# Designing a Nanobody Against an Alphaproteobacterial Inosine-5'-Monophosphate Dehydrogenase

## A surface of mixed chemistry

The target was inosine-5'-monophosphate dehydrogenase from Alphaproteobacteria, an enzyme of guanine nucleotide synthesis; the sequence used may be only one domain of it. The site posed an awkward chemical problem. Leucine, phenylalanine and isoleucine side chains offered greasy surface, but acidic residues lay along one side and lysines along another. A binder had to cover the greasy part without leaving the charged and polar groups poorly matched.

The binder was a nanobody, a single antibody domain that makes most of its contacts through three loops, CDR1, CDR2 and CDR3. Both the structures and the binding outcomes described here were computed, and none was measured in a laboratory. Residues are numbered sequentially along each chain, not by an antibody scheme.

Target sequence: MLIRDILKKKGNKTITTSKETKIVDIAHILAKENIGAIVILEKEKVIGILSERDVVRGFIQKKSVRNTEVQELMTKNVFTCGLEDNNEDLLTLMVTKHFRHLPVIDKGKLVGVVSIGDLVKDRTKRLKKEIDQLKSYVTKSY

Starting nanobody: QVQLVESGGGLVQPGRSLRLSCAASGYDISYAVMAWYRQAPGKQRELVASITPLSTTNYADSVKGRFTISRDNGKNTVYLQMNSLKPEDTAVYYCNVNATDYWGQGTQVTVSS

Modelled complex:
Amino acid sequence: MLIRDILKKKGNKTITTSKETKIVDIAHILAKENIGAIVILEKEKVIGILSERDVVRGFIQKKSVRNTEVQELMTKNVFTCGLEDNNEDLLTLMVTKHFRHLPVIDKGKLVGVVSIGDLVKDRTKRLKKEIDQLKSYVTKSY
Amino acid sequence: QVQLVESGGGLVQPGRSLRLSCAASGYDISYAVMAWYRQAPGKQRELVASITPLSTTNYADSVKGRFTISRDNGKNTVYLQMNSLKPEDTAVYYCNVNATDYWGQGTQVTVSS
């Protein structure tokens, strides 16, 4: 229903990094934490986001992968959402605008990250329950 | 580079209305949570209102029912309609791309008899 509910289920743990972190270290973090993107903070402010795709691009395009920093590859104009946004409407926005990950902002602070997979998983689970309830109603004998 | 320019402040009597505008350049507000903050002399800056890309709004308790935040993505502009103004609304009002250091210069609102 709301993004607040998605974050509650996911656990509000948010993995972040600084702009000077090397992309090779980011690759390890993404794999270890099983996440597809990481938010970059400076003095608790969102300054960028970096995805697995961005890291792969960096490995291909940069002469010195070891020395390449997050700030060289991160997306700086970061799209965000709020806790009270509806997950169906946000999923439509993410598909339409081709975003796979969005930072969640509440009262001027980063409170989490949602992925398109998180929203699809929630939609699928909710639809399954609705189908099962309808099947139960339809097959109920008197 | 990102610039936010607030306008529409002024001196008004209690009970009157003002409409603040925040014109953005170098940033597409259609994808971001936008916010209005205010700071009265000697006080910390406080969140007044926010609006998400999906137009979900949130308001400080002190302004609920009197203030309305809105956005016009075609003009890349955020608005704050302030009705039934009170002396305690006196402050410099700032526009912000929320959770960032992108701030406007501020516009003064003074509510006085």
């Amino acid at each position: 229903m709301l993004i607040r509910d998605i974050l509650k289920k996911k656990g509000n743990k948010t993995i972040t990094t600084s702009k000077e972190t090397k992309i090779v270290d980011i690759a390890h973090i993404l794999a270890k934490e099983n996440i597809g993107a990481i938010v970059i903070l400076e003095k608790e402010k969102v300054i960028g986001i970096l995805s697995e795709r961005d890291v792969v691009r960096g490995f291909i395009q940069k002469k010195s992968v070891r020395n390449t920093e997050v700030q060289e590859l991160m997306t700086k104009n970061v799209f965000t959402c709020g806790l009270e946004d509806n997950n169906e409407d946000l999923l439509t926005l993410m598909v339409t605008k081709h975003f796979r990950h969005l930072p969640v902002i509440d009262k001027g602070k980063l409170v989490g990250v949602v992925s398109i997979g998180d929203l699809v998983k929630d939609r699928t689970k909710r639809l399954k329950k609705e189908i099962d309830q309808l099947k139960s109603y339809v097959t109920k004998s008197y | 580079q990102v610039q936010l320019v607030e306008s529409g402040g002024g001196l008004v009597q209690p009970g009157r209305s003002l409409r603040l505008s925040c014109a953005a350049s170098g940033y597409d507000i259609s994808y971001a949570v936008m916010a209005w903050y205010r700071q009265a002399p000697g006080k910390q800056r406080e969140l007044v209102a926010s609006i998400t890309p999906l137009s979900t709004t949130n308001y400080a308790d002190s302004v609920k029912g009197r203030f309305t935040i809105s956005r016009d993505n075609g003009k890349n502009t955020v608005y704050l309609q302030m009705n039934s103004l009170k002396p305690e609304d006196t402050a410099v009002y700032y526009c912000n791309v929320n959770a960032t250091d992108y701030w406007g210069q501020g516009t003064q609102v003074t509510v006085s008899s």

In the starting model, CDR1 of the binder ran along the target's F79, T80 and C81, with Y31 pairing backbone to backbone with T80. CDR2 faced the target's acidic residues E84, D85 and D89 and the leucines L90 and L93. CDR3 lay by V46, I105 and G108, where the binder's A99 paired backbone to backbone with V46. This was the first incumbent.

## CDR1 and CDR2, from T80 to the D89–L93 helix

The first design combined A32W+P53W+L54T, and it was predicted to bind far more weakly than the incumbent. In the incumbent, A32 in CDR1 and P53 in CDR2 only grazed the target's T80, while L54 in CDR2 lay against D85, D89, L90 and L93. The mutant had no reliably modelled position, so its new contacts cannot be read. Two bulky tryptophans and the loss of a greasy leucine may each have contributed, but the combination does not separate them.

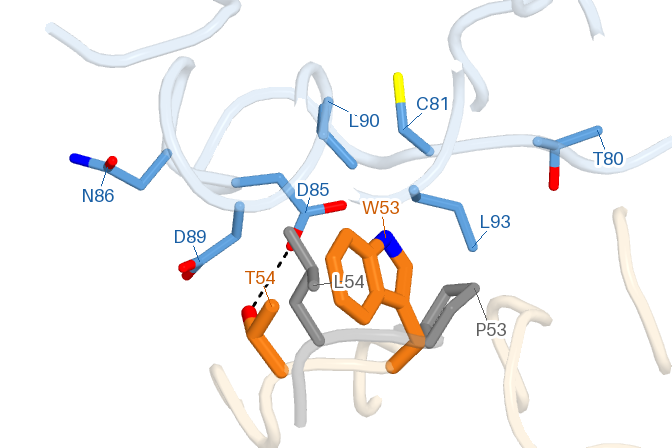
Close-up of P53W and L54T in CDR2, with the old side chains gray, the new ones orange and the target's residues blue, including T80, D85, D89, L90 and L93. Only one of the repeated predictions is pictured each time, with dashes for its possible hydrogen bonds; the discussion ignores those that don't recur across predictions.

T56S was tried alone on the unchanged starting nanobody. Predicted affinity was lower. T56, in CDR2, had rested against the target's E84 and hydrogen-bonded to D85. Serine keeps the hydroxyl and loses only a methyl group, so the likeliest cost is the small surface that methyl offered. The model did not place the mutant with confidence, which leaves that reading tentative.

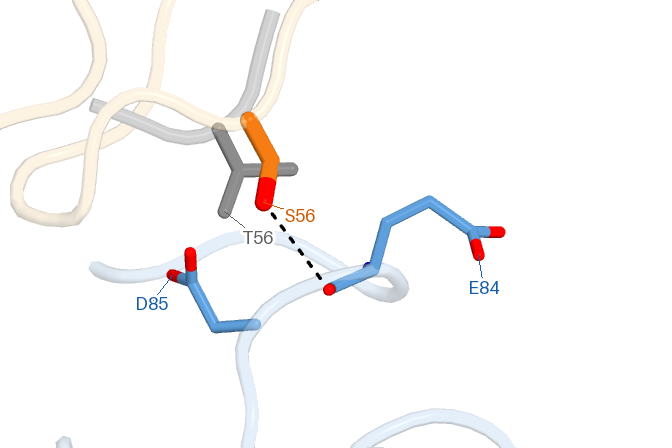
Close-up of T56S in CDR2, with the target's E84 and D85.

The next design joined Y27P+V33T in CDR1 with T56I in CDR2, again on the starting nanobody, and it was much less likely to bind, by the model. Y27 had made only light contact with the target's N77 and V78. V33 had done more, with its backbone hydrogen-bonded to T80 and its side chain against T80 and C81. T56 had held its bond to D85, which isoleucine's side chain cannot make. That loss may have mattered, but no dependable placement was available for the mutant, and the three mutations cannot be judged apart.

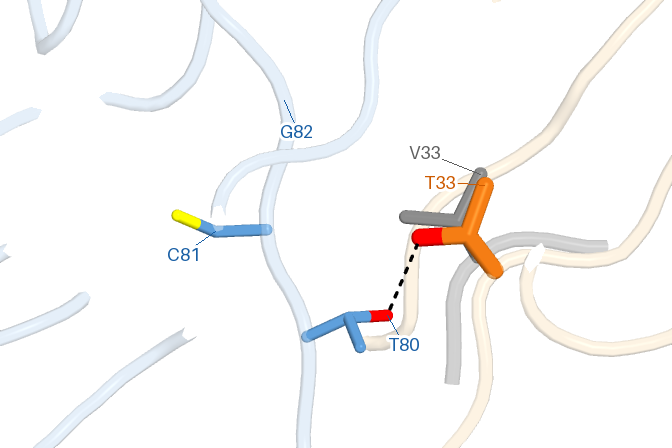
Close-up of V33T in CDR1, with the target's T80, C81 and G82.

## CDR3 at I105 and G108

N98L changed one CDR3 residue of the starting nanobody. It was predicted to bind more tightly, and N98L was carried forward in the new incumbent. N98 had lain against the target's I105 and G108, and its side chain had hydrogen-bonded to the backbone of G108. Leucine kept both neighbors but gave up the bond. Greasy contact with I105 probably made up for it.

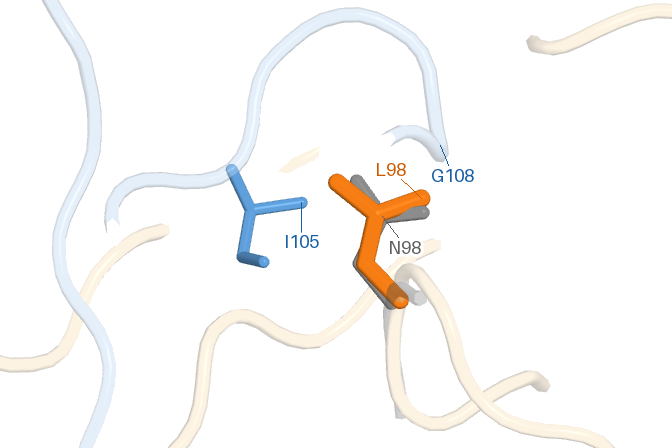
Close-up of N98L in CDR3, with the target's I105 and G108.

## CDR2 and CDR3, between the acidic residues and I105

On that incumbent, L54F+T56N in CDR2 were combined with L98F in CDR3. The result was expected to be a far weaker binder. The incumbent's L54 had covered D85, D89, L90 and L93, T56 had bonded to D85, and L98 had sat on I105 and G108. Both phenylalanines were greasy but larger than the leucines they replaced, so crowding is a possible cause. With no trustworthy pose for the mutant, the contacts neither confirm this nor single out a mutation.

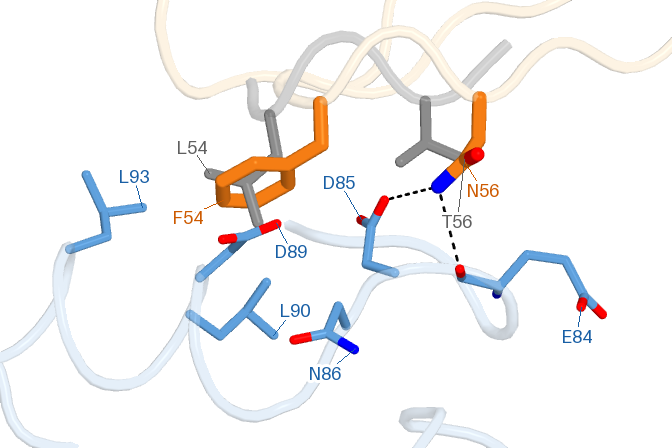
Close-up of L54F and T56N in CDR2, with the target's E84, D85, D89, L90 and L93.

L54A then tested the CDR2 leucine by itself. Predicted affinity was far lower, and the incumbent did not change. Where L54 had lain firmly against D85, D89, L90 and L93, A54 made only faint contact with the first three and none with L93. This single mutation gives a clear comparison: the most plausible reason is the loss of greasy surface beside the target's leucines.

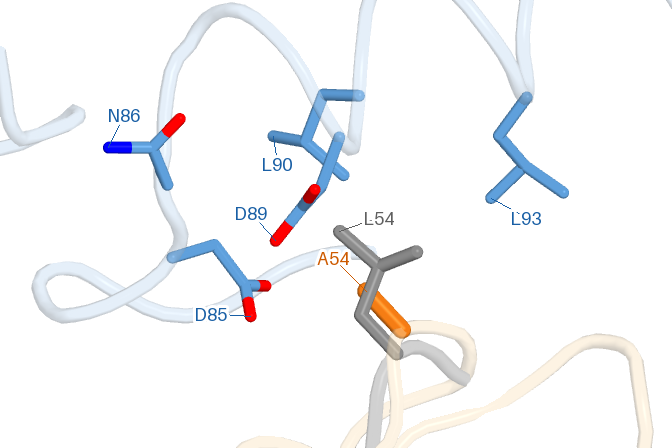
Close-up of L54A in CDR2, with the target's D85, D89, L90 and L93.

T56S+L98Q+A99P spanned CDR2 and CDR3. By the model, this design was much less likely to bind. T56 and L98 had their usual places by D85 and I105, and A99 had paired backbone to backbone with the target's V46 while touching I105. Proline restricts the backbone, so it could have disturbed that pairing. The mutant's position was too uncertain to show whether it did, and the other two mutations may share the blame.

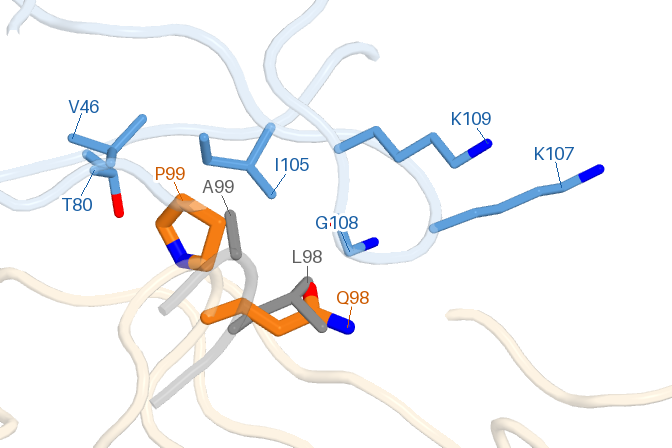
Close-up of L98Q and A99P in CDR3, with the target's V46, I105, G108 and K109.

T56F placed a large aromatic ring at the CDR2 position facing the target's acidic residues. It was predicted to bind far more weakly. T56 had touched E84 and hydrogen-bonded to D85; phenylalanine's side chain cannot form that bond, and its bulk and greasiness suit an acidic neighborhood poorly. This is the likely explanation, although the mutant's own contacts could not be modelled reliably.

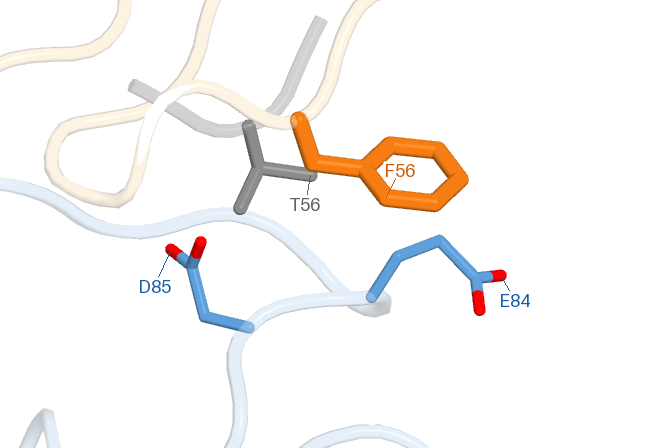
Close-up of T56F in CDR2, with the target's E84 and D85.

S55G+T56N in CDR2 were next joined with L98N in CDR3. This design was expected to be a weaker binder than the incumbent. Here the model did show the new contacts. N56 kept the bond to D85 and added one from its side chain to the backbone of E84, while A99 gained contact with K109. Residue 55 had no steady contact before or after. In CDR3, N98 still met I105 but no longer G108. Losing leucine's greasy surface there may have outweighed the added polar contact, though the three mutations were not tested separately.

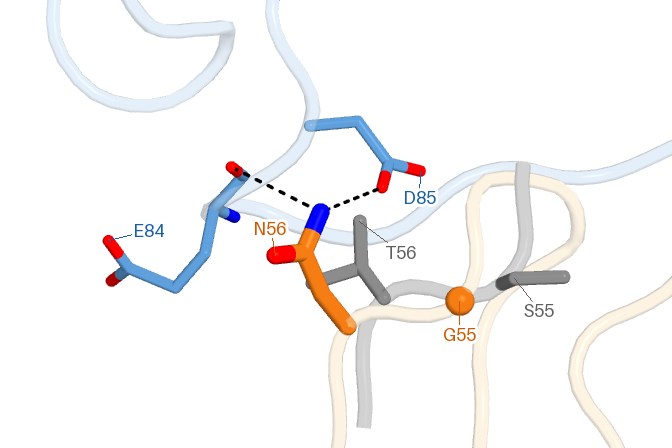
Close-up of S55G and T56N in CDR2, with the target's E84 and D85.

## CDR1 near N77 and V78, with CDR3 at V46

D28N removed a negative charge from CDR1. Predicted affinity was essentially unchanged, and the mutation was not kept. D28 had only brushed the target's N77, and N28 had no lasting contact at all. So little was at stake in either case that a flat result is unsurprising.

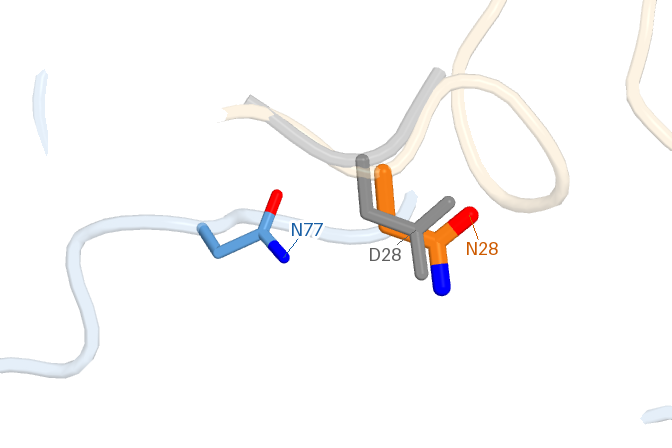
Close-up of D28N in CDR1, with the target's N77.

A32Y in CDR1 was combined with A99G+D101E in CDR3. The model expected a far weaker binder. A32 had made slight contact with V78 and T80, A99 had paired with V46 and touched I105, and D101 had rested against K45. Glutamate keeps the negative charge that suits a lysine, so charge alone does not explain the drop. The added bulk of tyrosine is one candidate, but the mutant had no firm predicted placement to test it.

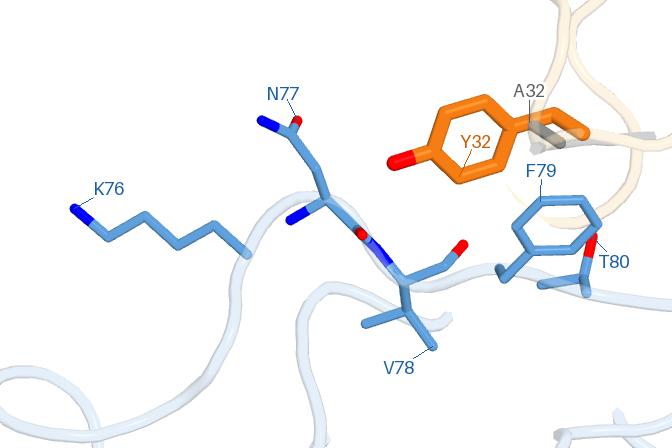
Close-up of A32Y in CDR1, with the target's N77, V78, F79 and T80.

Another design paired Y27E+A32S in CDR1 with A99P in CDR3. It was much less likely to bind, by the model, and the incumbent still differed from the starting nanobody only by N98L. Y27 had lain against the target's N77, A32 had lightly touched V78 and T80, and A99 had held its backbone pairing with V46. Glutamate replaced an aromatic ring with a charge, and proline again restricted the backbone beside V46. Either could have hurt, but the mutant's uncertain placement leaves the cause open.

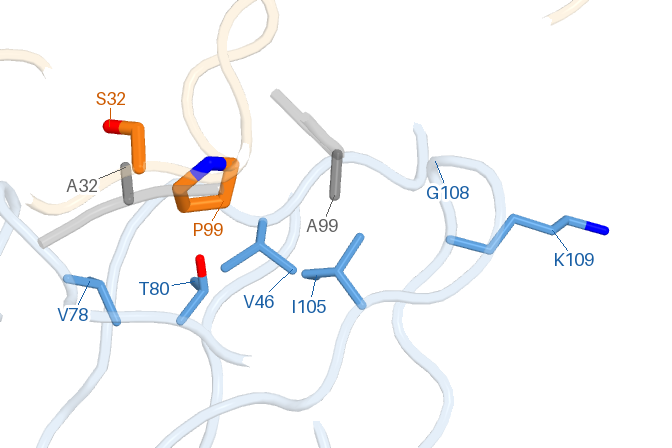
Close-up of A32S in CDR1 and A99P in CDR3, with the target's V46, V78, T80 and I105.

## CDR2 and CDR3 around F79, L93 and I105

P53M changed a single CDR2 residue. It was predicted to bind far more tightly, and it joined N98L in the new incumbent. P53 had rested on the target's F79 and T80; M53 instead met L93 and L102. Methionine's long, greasy side chain is well matched to leucines, which probably accounts for much of the gain.

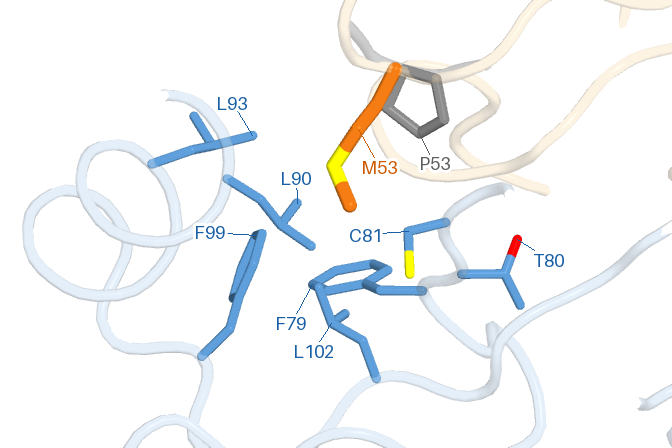
Close-up of P53M in CDR2, with the target's F79, T80, L90, L93 and L102.

S55G+T56N returned, this time with L98S and on the incumbent that held M53. Predicted affinity was higher, and all three mutations were carried forward. N56 bonded to D85 and, through its side chain, to the backbone of E84. S98 kept only faint contact with I105 and G108. Elsewhere, Y31 gained contact with L93, V33 with I105 and M53 with L90, while L54 lost L93. The extra bond and broader greasy contact may together explain the improvement. It does not show that serine was better than leucine at position 98, because the mutations came as a group. Nor can this design be compared simply with the earlier asparagine version, which lacked M53.

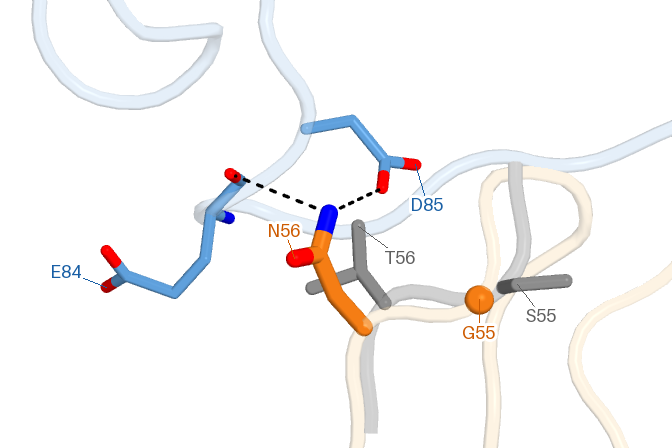
Close-up of S55G and T56N in CDR2, with the target's E84 and D85.

T100S trimmed a methyl group from CDR3. The model saw no real difference in binding, so T100 stayed. Both residues made the same slight contact with the target's K45 and V46. The binder's D101 now came near E42, and two like charges would not be expected to help, but any effect was too small to shift the prediction.

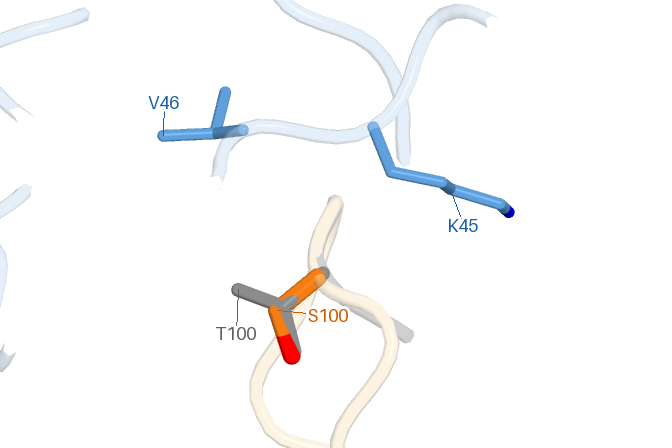
Close-up of T100S in CDR3, with the target's K45 and V46.

The best design overall was therefore the incumbent with P53M+S55G+T56N+N98S relative to the starting nanobody. It was predicted to bind far more tightly than that start, with a confidently modelled interface.

Final nanobody: QVQLVESGGGLVQPGRSLRLSCAASGYDISYAVMAWYRQAPGKQRELVASITMLGNTNYADSVKGRFTISRDNGKNTVYLQMNSLKPEDTAVYYCNVSATDYWGQGTQVTVSS

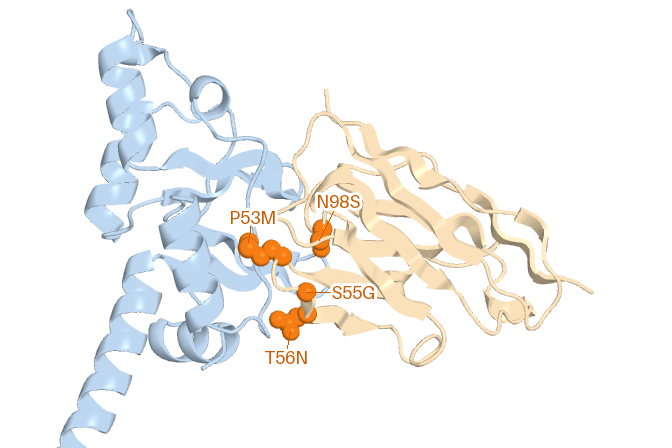
The whole final complex, with the target pale blue, the binder pale orange and the side chains that differ from the start, at P53M, S55G, T56N and N98S, as orange spheres.

## What this target wants from a binder

The predictions favored a greasy CDR2 center. Methionine at position 53 gave the largest gain, and in the final model it reached the target's L90, L93, F99 and L102. Leucine at 54 belonged beside it: alanine alone was costly, and threonine and phenylalanine appeared only in combinations that fared badly.

Position 56 favored a compact polar side chain that could bond to the target's D85. Threonine did this, and asparagine also reached the backbone of E84, though its value was never isolated and its combinations had mixed results. Serine and phenylalanine each weakened predicted binding on their own, so being polar was not enough, and a large aromatic ring was best avoided.

In CDR1, the final model relied on Y31 and V33, whose backbones bonded to T80 while their side chains covered nearby greasy surface. Y31 was never varied, and V33 changed only within a losing group, so keeping both is the cautious choice. Larger residues at 32 also appeared only in losing groups. Position 28 tolerated the loss of its charge.

In CDR3, A99 held the backbone pairing with V46, and the predictions give no support for glycine or proline there, though neither was tested alone. Position 98 remains unsettled: leucine beat asparagine directly, yet serine sat in the best design. Testing leucine there again, with M53 and N56 in place, would be a useful next comparison.